User: Which surface of the target does this minibinder cover? The target is a polymerase nucleotidyl transferase domain-containing protein from Alicyclobacillaceae.

Target: MSTDEQQVIEKVVCQLVETLPIERIILFGSRARGDAGIDSDYDFLVIMDSDIKPSRRGLMARQKGLVPGVPMDFMVRTPEEWDRGFPLKKEITSEGKIVFERGDQSLARKDA

Starting binder: SEEIEKEIEEIAEIYLEKLKKLIEKGASSKELLKLYEKLVDVADKFLEEHKLEYMEPMDKALRRVMKEVRKEIERQNQ

Co-folded model of the target and the binder:
């Protein structure tokens, strides 16, 4: 992961964590796999408690976490939804990188 | 089902065409985001009518349309 990519990720994390009750943020997709081109999206899964309908959560997360000029996409799941599972969970678990987890400094080392 | 997924894709295509028309008229980012909010309302109604929980095909469709909204908002900021 390049220094520029790390700076983008850190900015997204800071913006989300400052404004939302985030439990975990996982980078997935091509940026997590290491096969991204320069214009590839950053794909983030945000895990947090929420009373917002699932269909509206992506826009909310984008408004809080966006870095202007950088293509990125946001998916939001609650801890209960993560534990219960969903179709993409297996892919995200196998390729994803935890970029934030509340209260766990061991995960700040950027490995999943 | 395959039919449900096709209907979801058709909803997305309808809103992508509506988005294209708003862009051609010079719509503001606020107007583009309002169109997206209408899509979300339609998506929620579709799930309710079919007695479906929120699911990956719908999530993918919404993210696809948001991606095009994002591209236009970013273009306007240049």
């Amino acid at each position: 992961m390049s220094t520029d990519e790390q700076q983008v990720i850190e900015k997204v994390v800071c913006q989300l964590v400052e404004t939302l009750p985030i439990e975990r943020i996982i980078l997935f997709g091509s940026r997590a796999r290491g096969d991204a081109g320069i214009d590839s999206d950053y794909d983030f899964l945000v895990i947090m408690d929420s009373d917002i309908k699932p269909s509206r959560r992506g826009l909310m997360a984008r408004q809080k976490g966006l870095v202007p000029g950088v293509p990125m996409d946001f998916m939001v799941r609650t801890p209960e939804e993560w534990d219960r599972g969903f179709p993409l969970k297996k892919e995200i678990t196998s390729e994803g990188k935890i970029v934030f987890e509340r209260g766990d400094q061991s995960l700040a080392r950027k490995d999943a | 089902s395959e039919e449900i997924e096709k209907e979801i894709e058709e909803i997305a295509e309808i809103y992508l065409e509506k988005l294209k028309k708003l862009i051609e008229k010079g719509a503001s980012s606020k107007e583009l985001l309002k169109l997206y909010e209408k899509l979300v309302d339609v998506a929620d109604k579709f799930l309710e009518e079919h007695k479906l929980e929120y699911m990956e095909p719908m999530d993918k469709a919404l993210r696809r349309v948001m991606k095009e909204v994002r591209k236009e908002i970013e273009r306007q900021n240049q």

Reply: The binder's second and third helices cover a target helix bearing S55, R56 and R62, a strand bearing D73, and nearby loops. All structures and outcomes here are computational predictions, not experimental measurements.

User: The first mutant changes binder L to M at position 33, in the second helix. L33 grazes target L59.

Reply: The mutation is expected to help, and this mutant becomes the current lead. M33 also just grazes L59, so its own contact explains little. Elsewhere, binder D44 gains packing against target K53 and R56, while binder Y36 and Y54 lose contacts.

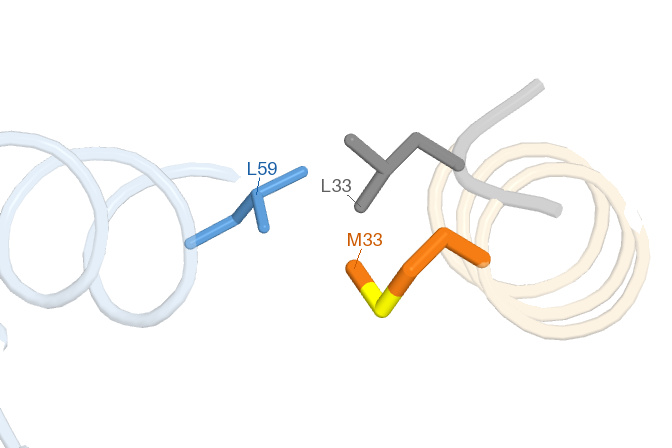
L to M at position 33 near target L59, with the old side chain gray, the new one orange and target residues blue. Only one of the repeated predictions is pictured each time, with dashes for its possible hydrogen bonds; the text goes by what most predictions agree on, which may be fewer bonds.

User: What about E to N at position 74, in the third helix? E74 brushes target P71.

Reply: It underperforms in silico. N74 brushes target G69 instead, perhaps too lightly to offer much.

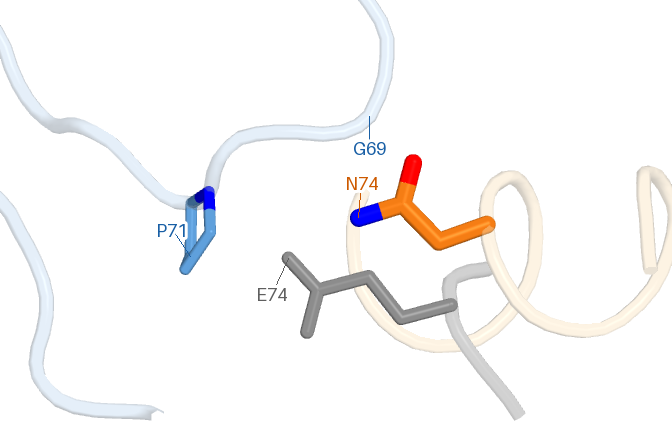
E to N at position 74, with target G69 and P71.

User: And D to E at position 59? This third-helix residue forms a salt bridge with target R77.

Reply: The modelled interaction is about unchanged, so D59 stays. Glutamate keeps the bridge and adds packing on target M75, suggesting that charge matters more than length here.

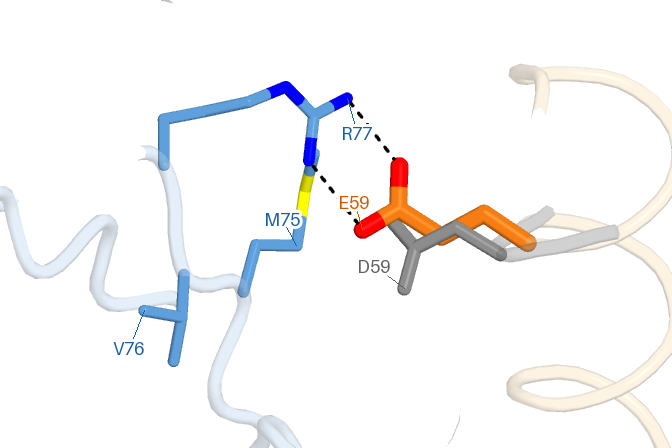
D to E at position 59, with target M75, V76 and R77.

User: Next is V to I at position 40, in the second helix, where valine rests against target R56.

Reply: The calculation disfavors it. I40 reaches target S55 as well as R56, so the contacts leave the decline unexplained.

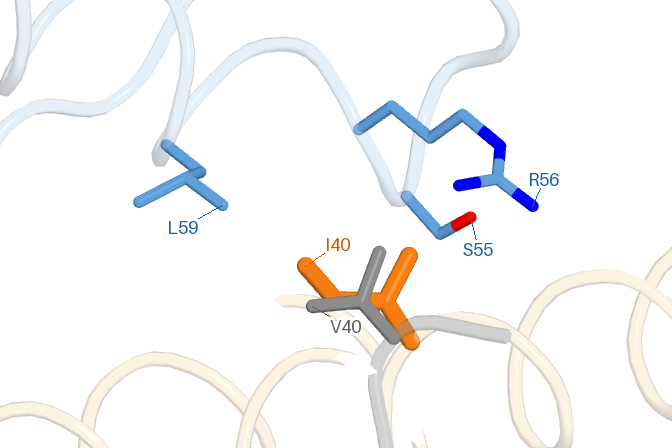
V to I at position 40, with target S55, R56 and L59.

User: How about D to N at position 44? This second-helix aspartate packs against target K53 and R56, hydrogen-bonds to S55 and pairs with R56's charge.

Reply: It is predicted to diminish binding sharply, and no reliable pose emerges. Asparagine is similar in size but neutral, so this basic patch probably needs the negative charge.

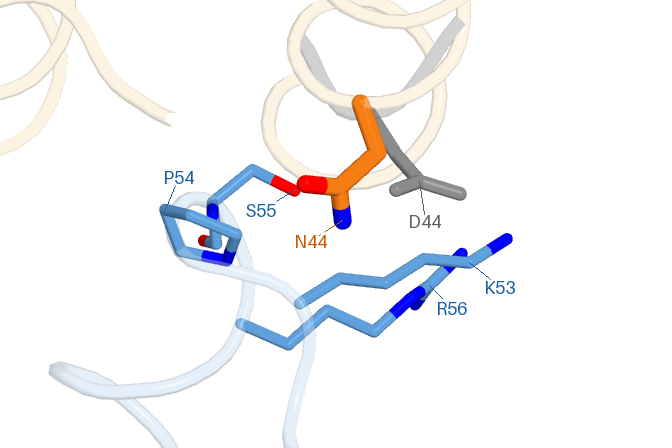
D to N at position 44, overlaid on the earlier pose, with target K53, S55 and R56.

User: Next door is A to N at position 43. The alanine lightly touches target S55.

Reply: The modelled interaction gets much weaker, with no dependable placement. There may be little room for a larger, polar side chain.

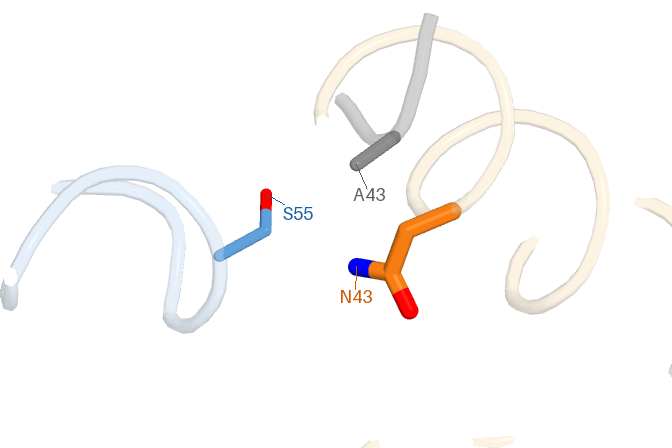
A to N at position 43, with target S55.

User: What does K to Y at position 67 do? This third-helix lysine skims target D41.

Reply: It is expected to hurt badly, leaving the binding mode uncertain. A bulky, neutral ring plausibly suits this acidic area less than a flexible, positive lysine.

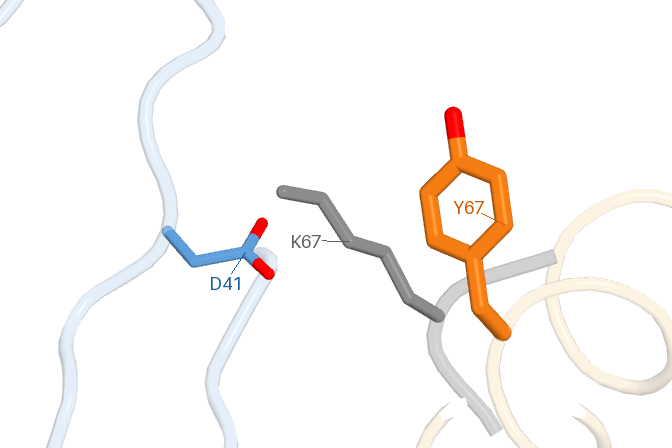
K to Y at position 67, with target D41.

User: Now take E to D at position 74, where glutamate brushes target P71.

Reply: This is disfavored by the calculation. Like asparagine, aspartate only grazes target G69. It keeps the charge, so the shorter reach may be what costs both mutants.

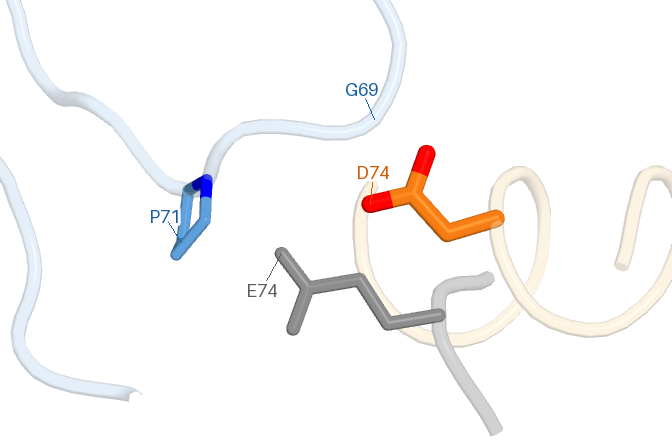
E to D at position 74, with target G69 and P71.

User: One mutant combines D to E at position 44, E to K at position 56 and E to S at position 74. D44 holds target K53, S55 and R56, and E74 brushes P71. Third-helix E56 pairs with target R77 and lies against F86 and P87.

Reply: It underperforms severely in silico and has no convincing pose. Lysine could repel target R77, but no single mutation can be blamed.

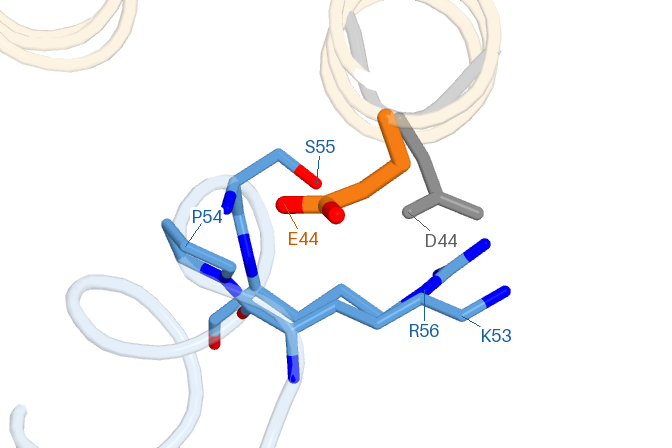
D to E at position 44, overlaid on the earlier pose, with target K53, S55 and R56.

User: Another combines V to I at position 40, E to N at position 74 and N to L at position 77. V40 rests on target R56, E74 brushes P71, and N77, in the third helix, has no lasting target contact.

Reply: It is predicted to boost binding greatly, and all three mutations enter the current lead. I40 packs against target S55 and R56, N74 settles against G69, and L77 grazes P68 and G69. The first two each underperform alone, so leucine may help seat the helix end on this loop, but its contribution is never isolated.

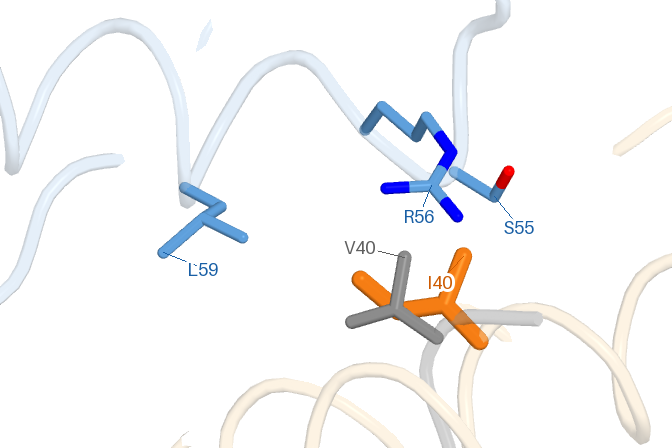
V to I at position 40, with target S55, R56 and L59.

User: Consider D to Q at position 44, Y to M at position 54 and R to Y at position 70. D44 now bonds with target K53 and S55, and loop residue Y54 lies on P54 and S55. Third-helix R70 forms salt bridges with target D41 and D73, hydrogen-bonds to M72's backbone and packs against P71 and R62.

Reply: The calculation strongly disfavors this mutant and finds no trustworthy pose. Losing D44's charge is one plausible cause among several.

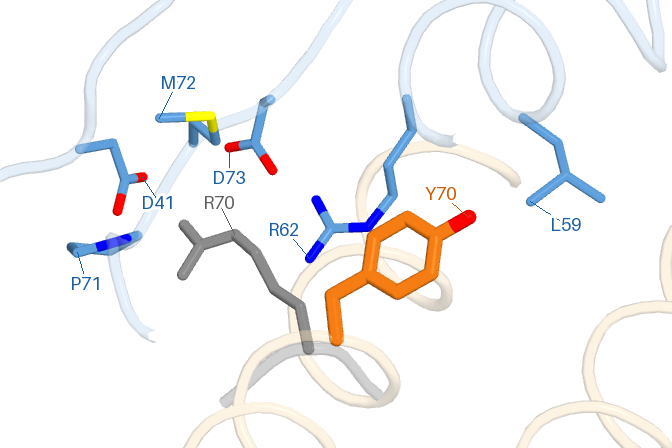
R to Y at position 70, overlaid on the earlier pose, with target D41, R62 and D73.

User: What about Y to Q at position 54, D to N at position 59 and R to K at position 70? Y54 and R70 have those same contacts, and D59 pairs with target R77.

Reply: Together they are expected to hurt heavily, with the pose unresolved. Losing the aromatic ring or the bridge to target R77 could each contribute.

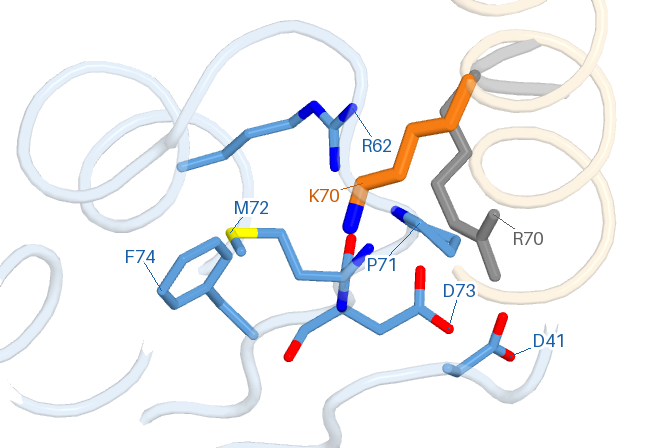
R to K at position 70, overlaid on the earlier pose, with target D41, R62 and D73.

User: And I to S at position 40? Isoleucine lies against target S55 and R56.

Reply: The modelled interaction gets far weaker and has no settled geometry. Small, polar serine probably cannot supply the nonpolar packing of valine or isoleucine.

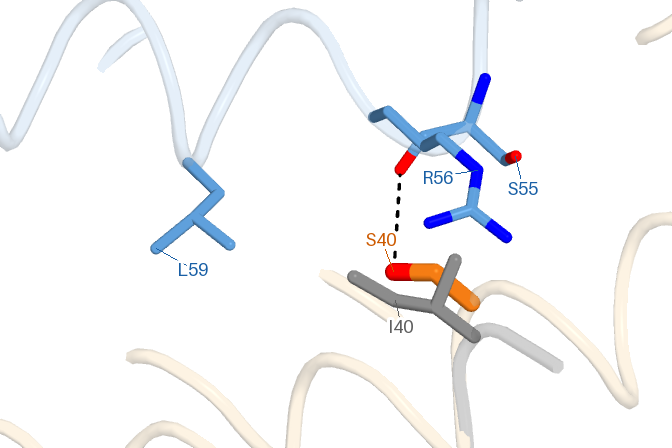
I to S at position 40, with target S55, R56 and L59.

User: How does D to Q at position 44 fare alone? Aspartate has a salt bridge to target K53 and a hydrogen bond to S55.

Reply: It underperforms by a wide margin in silico, without a reliable pose. As with asparagine, a neutral amide seems unable to replace the carboxylate.

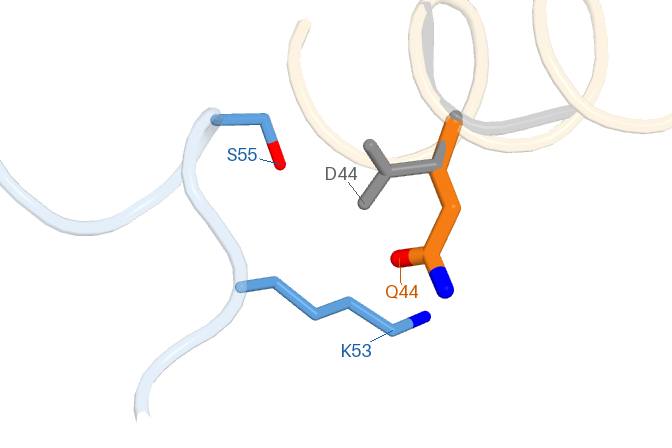
D to Q at position 44, overlaid on the earlier pose, with target K53 and S55.

User: Next is E to W at position 37, a second-helix residue paired with target R56.

Reply: It is predicted to diminish binding steeply. The binder shifts, and W37 meets target Q7, K11 and V67, hydrogen-bonding to Q7. These contacts apparently cannot repay the lost salt bridges of binder E37, D44 and R70.

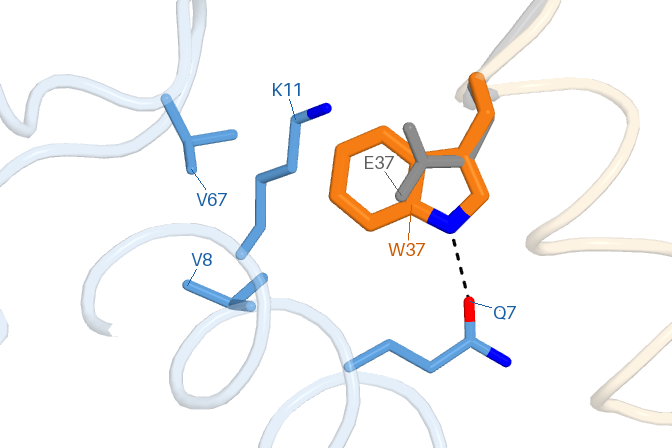
E to W at position 37, with the old binder overlaid on the mutant's pose and target Q7, K11 and V67.

User: What about R to Q at position 70? Arginine bridges target D41 and D73, contacts P71 and M72, and sits against positively charged R62.

Reply: The calculation favors it, making this the current lead. Q70 hydrogen-bonds to target R62 and packs against L66, while binder R63 gains a salt bridge with D73 and binder M33 meets R62. Trading repulsion for a hydrogen bond likely outweighs the lost bridges.

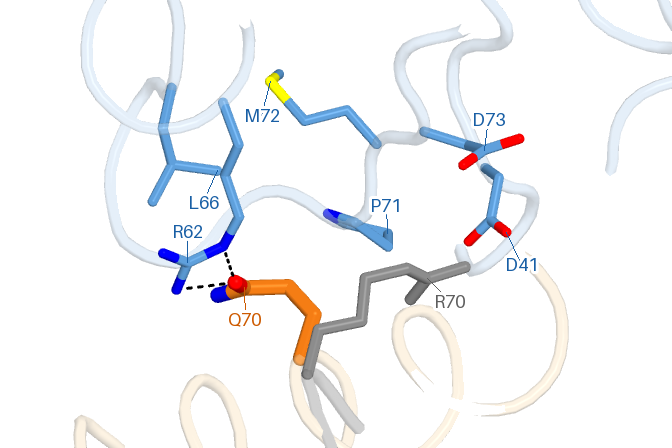
R to Q at position 70, with target D41, R62, L66 and D73.

User: And D to R at position 59, the partner of target R77?

Reply: The modelled interaction gets drastically weaker, and no credible pose remains. Two arginines would face each other, so repulsion is the likely cause.

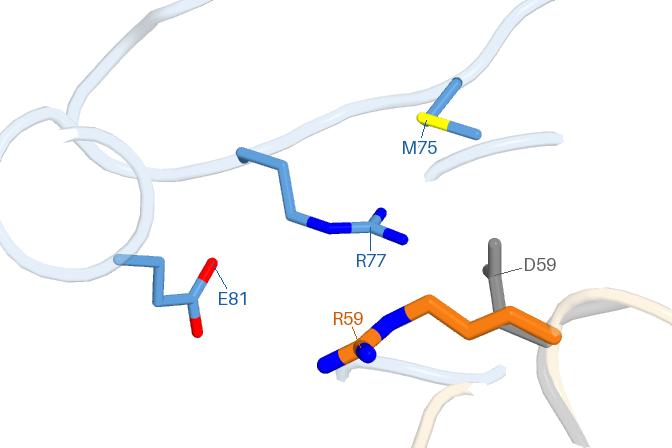
D to R at position 59, overlaid on the earlier pose, with target M75, R77 and E81.

User: Take M to F at position 33, D to G at position 44 and E to R at position 56. M33 rests on target R62, D44 holds K53 and S55, and E56 contacts R77, F86 and P87.

Reply: This is expected to hurt greatly, and the placement is uncertain. Two acids facing basic target residues disappear, a plausible cause, though the mutations' effects cannot be separated.

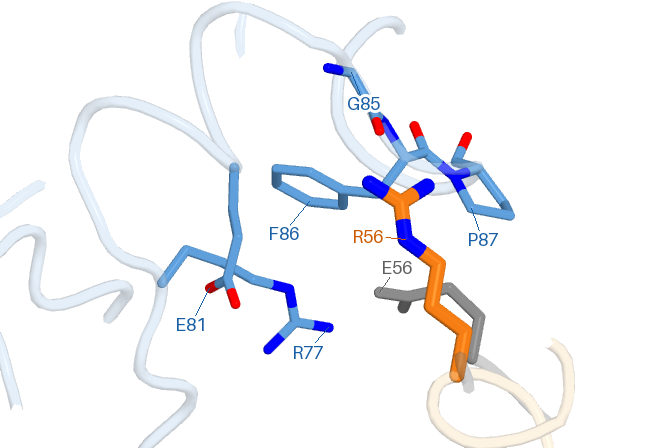
E to R at position 56, overlaid on the earlier pose, with target R77, F86 and P87.

User: Which design is best overall, and what does this target want?

Reply: The best carries M33, I40, Q70, N74 and L77. It far outperforms the start in silico and has a confidently predicted interface.

Final binder: SEEIEKEIEEIAEIYLEKLKKLIEKGASSKELMKLYEKLIDVADKFLEEHKLEYMEPMDKALRRVMKEVQKEINRQLQ

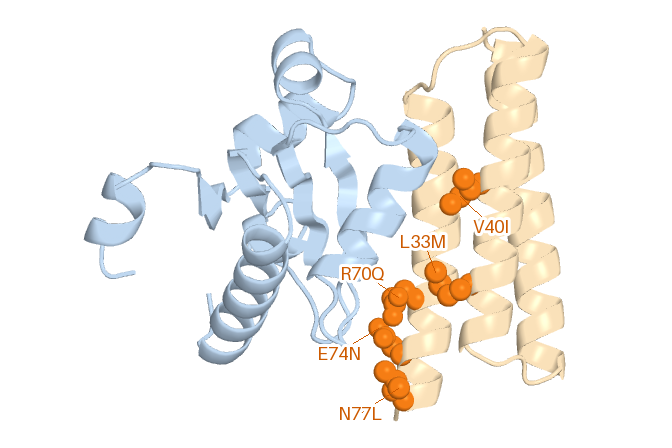
The final complex, with the target pale blue, the binder pale orange and side chains changed from the start as orange spheres.

The predictions favor acids facing the target's basic residues: binder D44 at K53 and S55, E37 at R56, and D or E at position 59 opposite R77. Binder E56 also pairs with target R77, though it is never changed alone. Binder R63 and K67 supply positive charge at target D73, with K67 also reaching D43, while neutral Q70 suits target R62.

For packing, they favor a branched nonpolar residue at binder position 40, small A43, and M33 beside target R62. Binder N74 and L77 meet the target's P68 to V70 loop and are favored in combination with I40. The predictions argue against amides at binder positions 43 and 44, serine at 40, arginine at 59, and bulky aromatics at 37 or 67.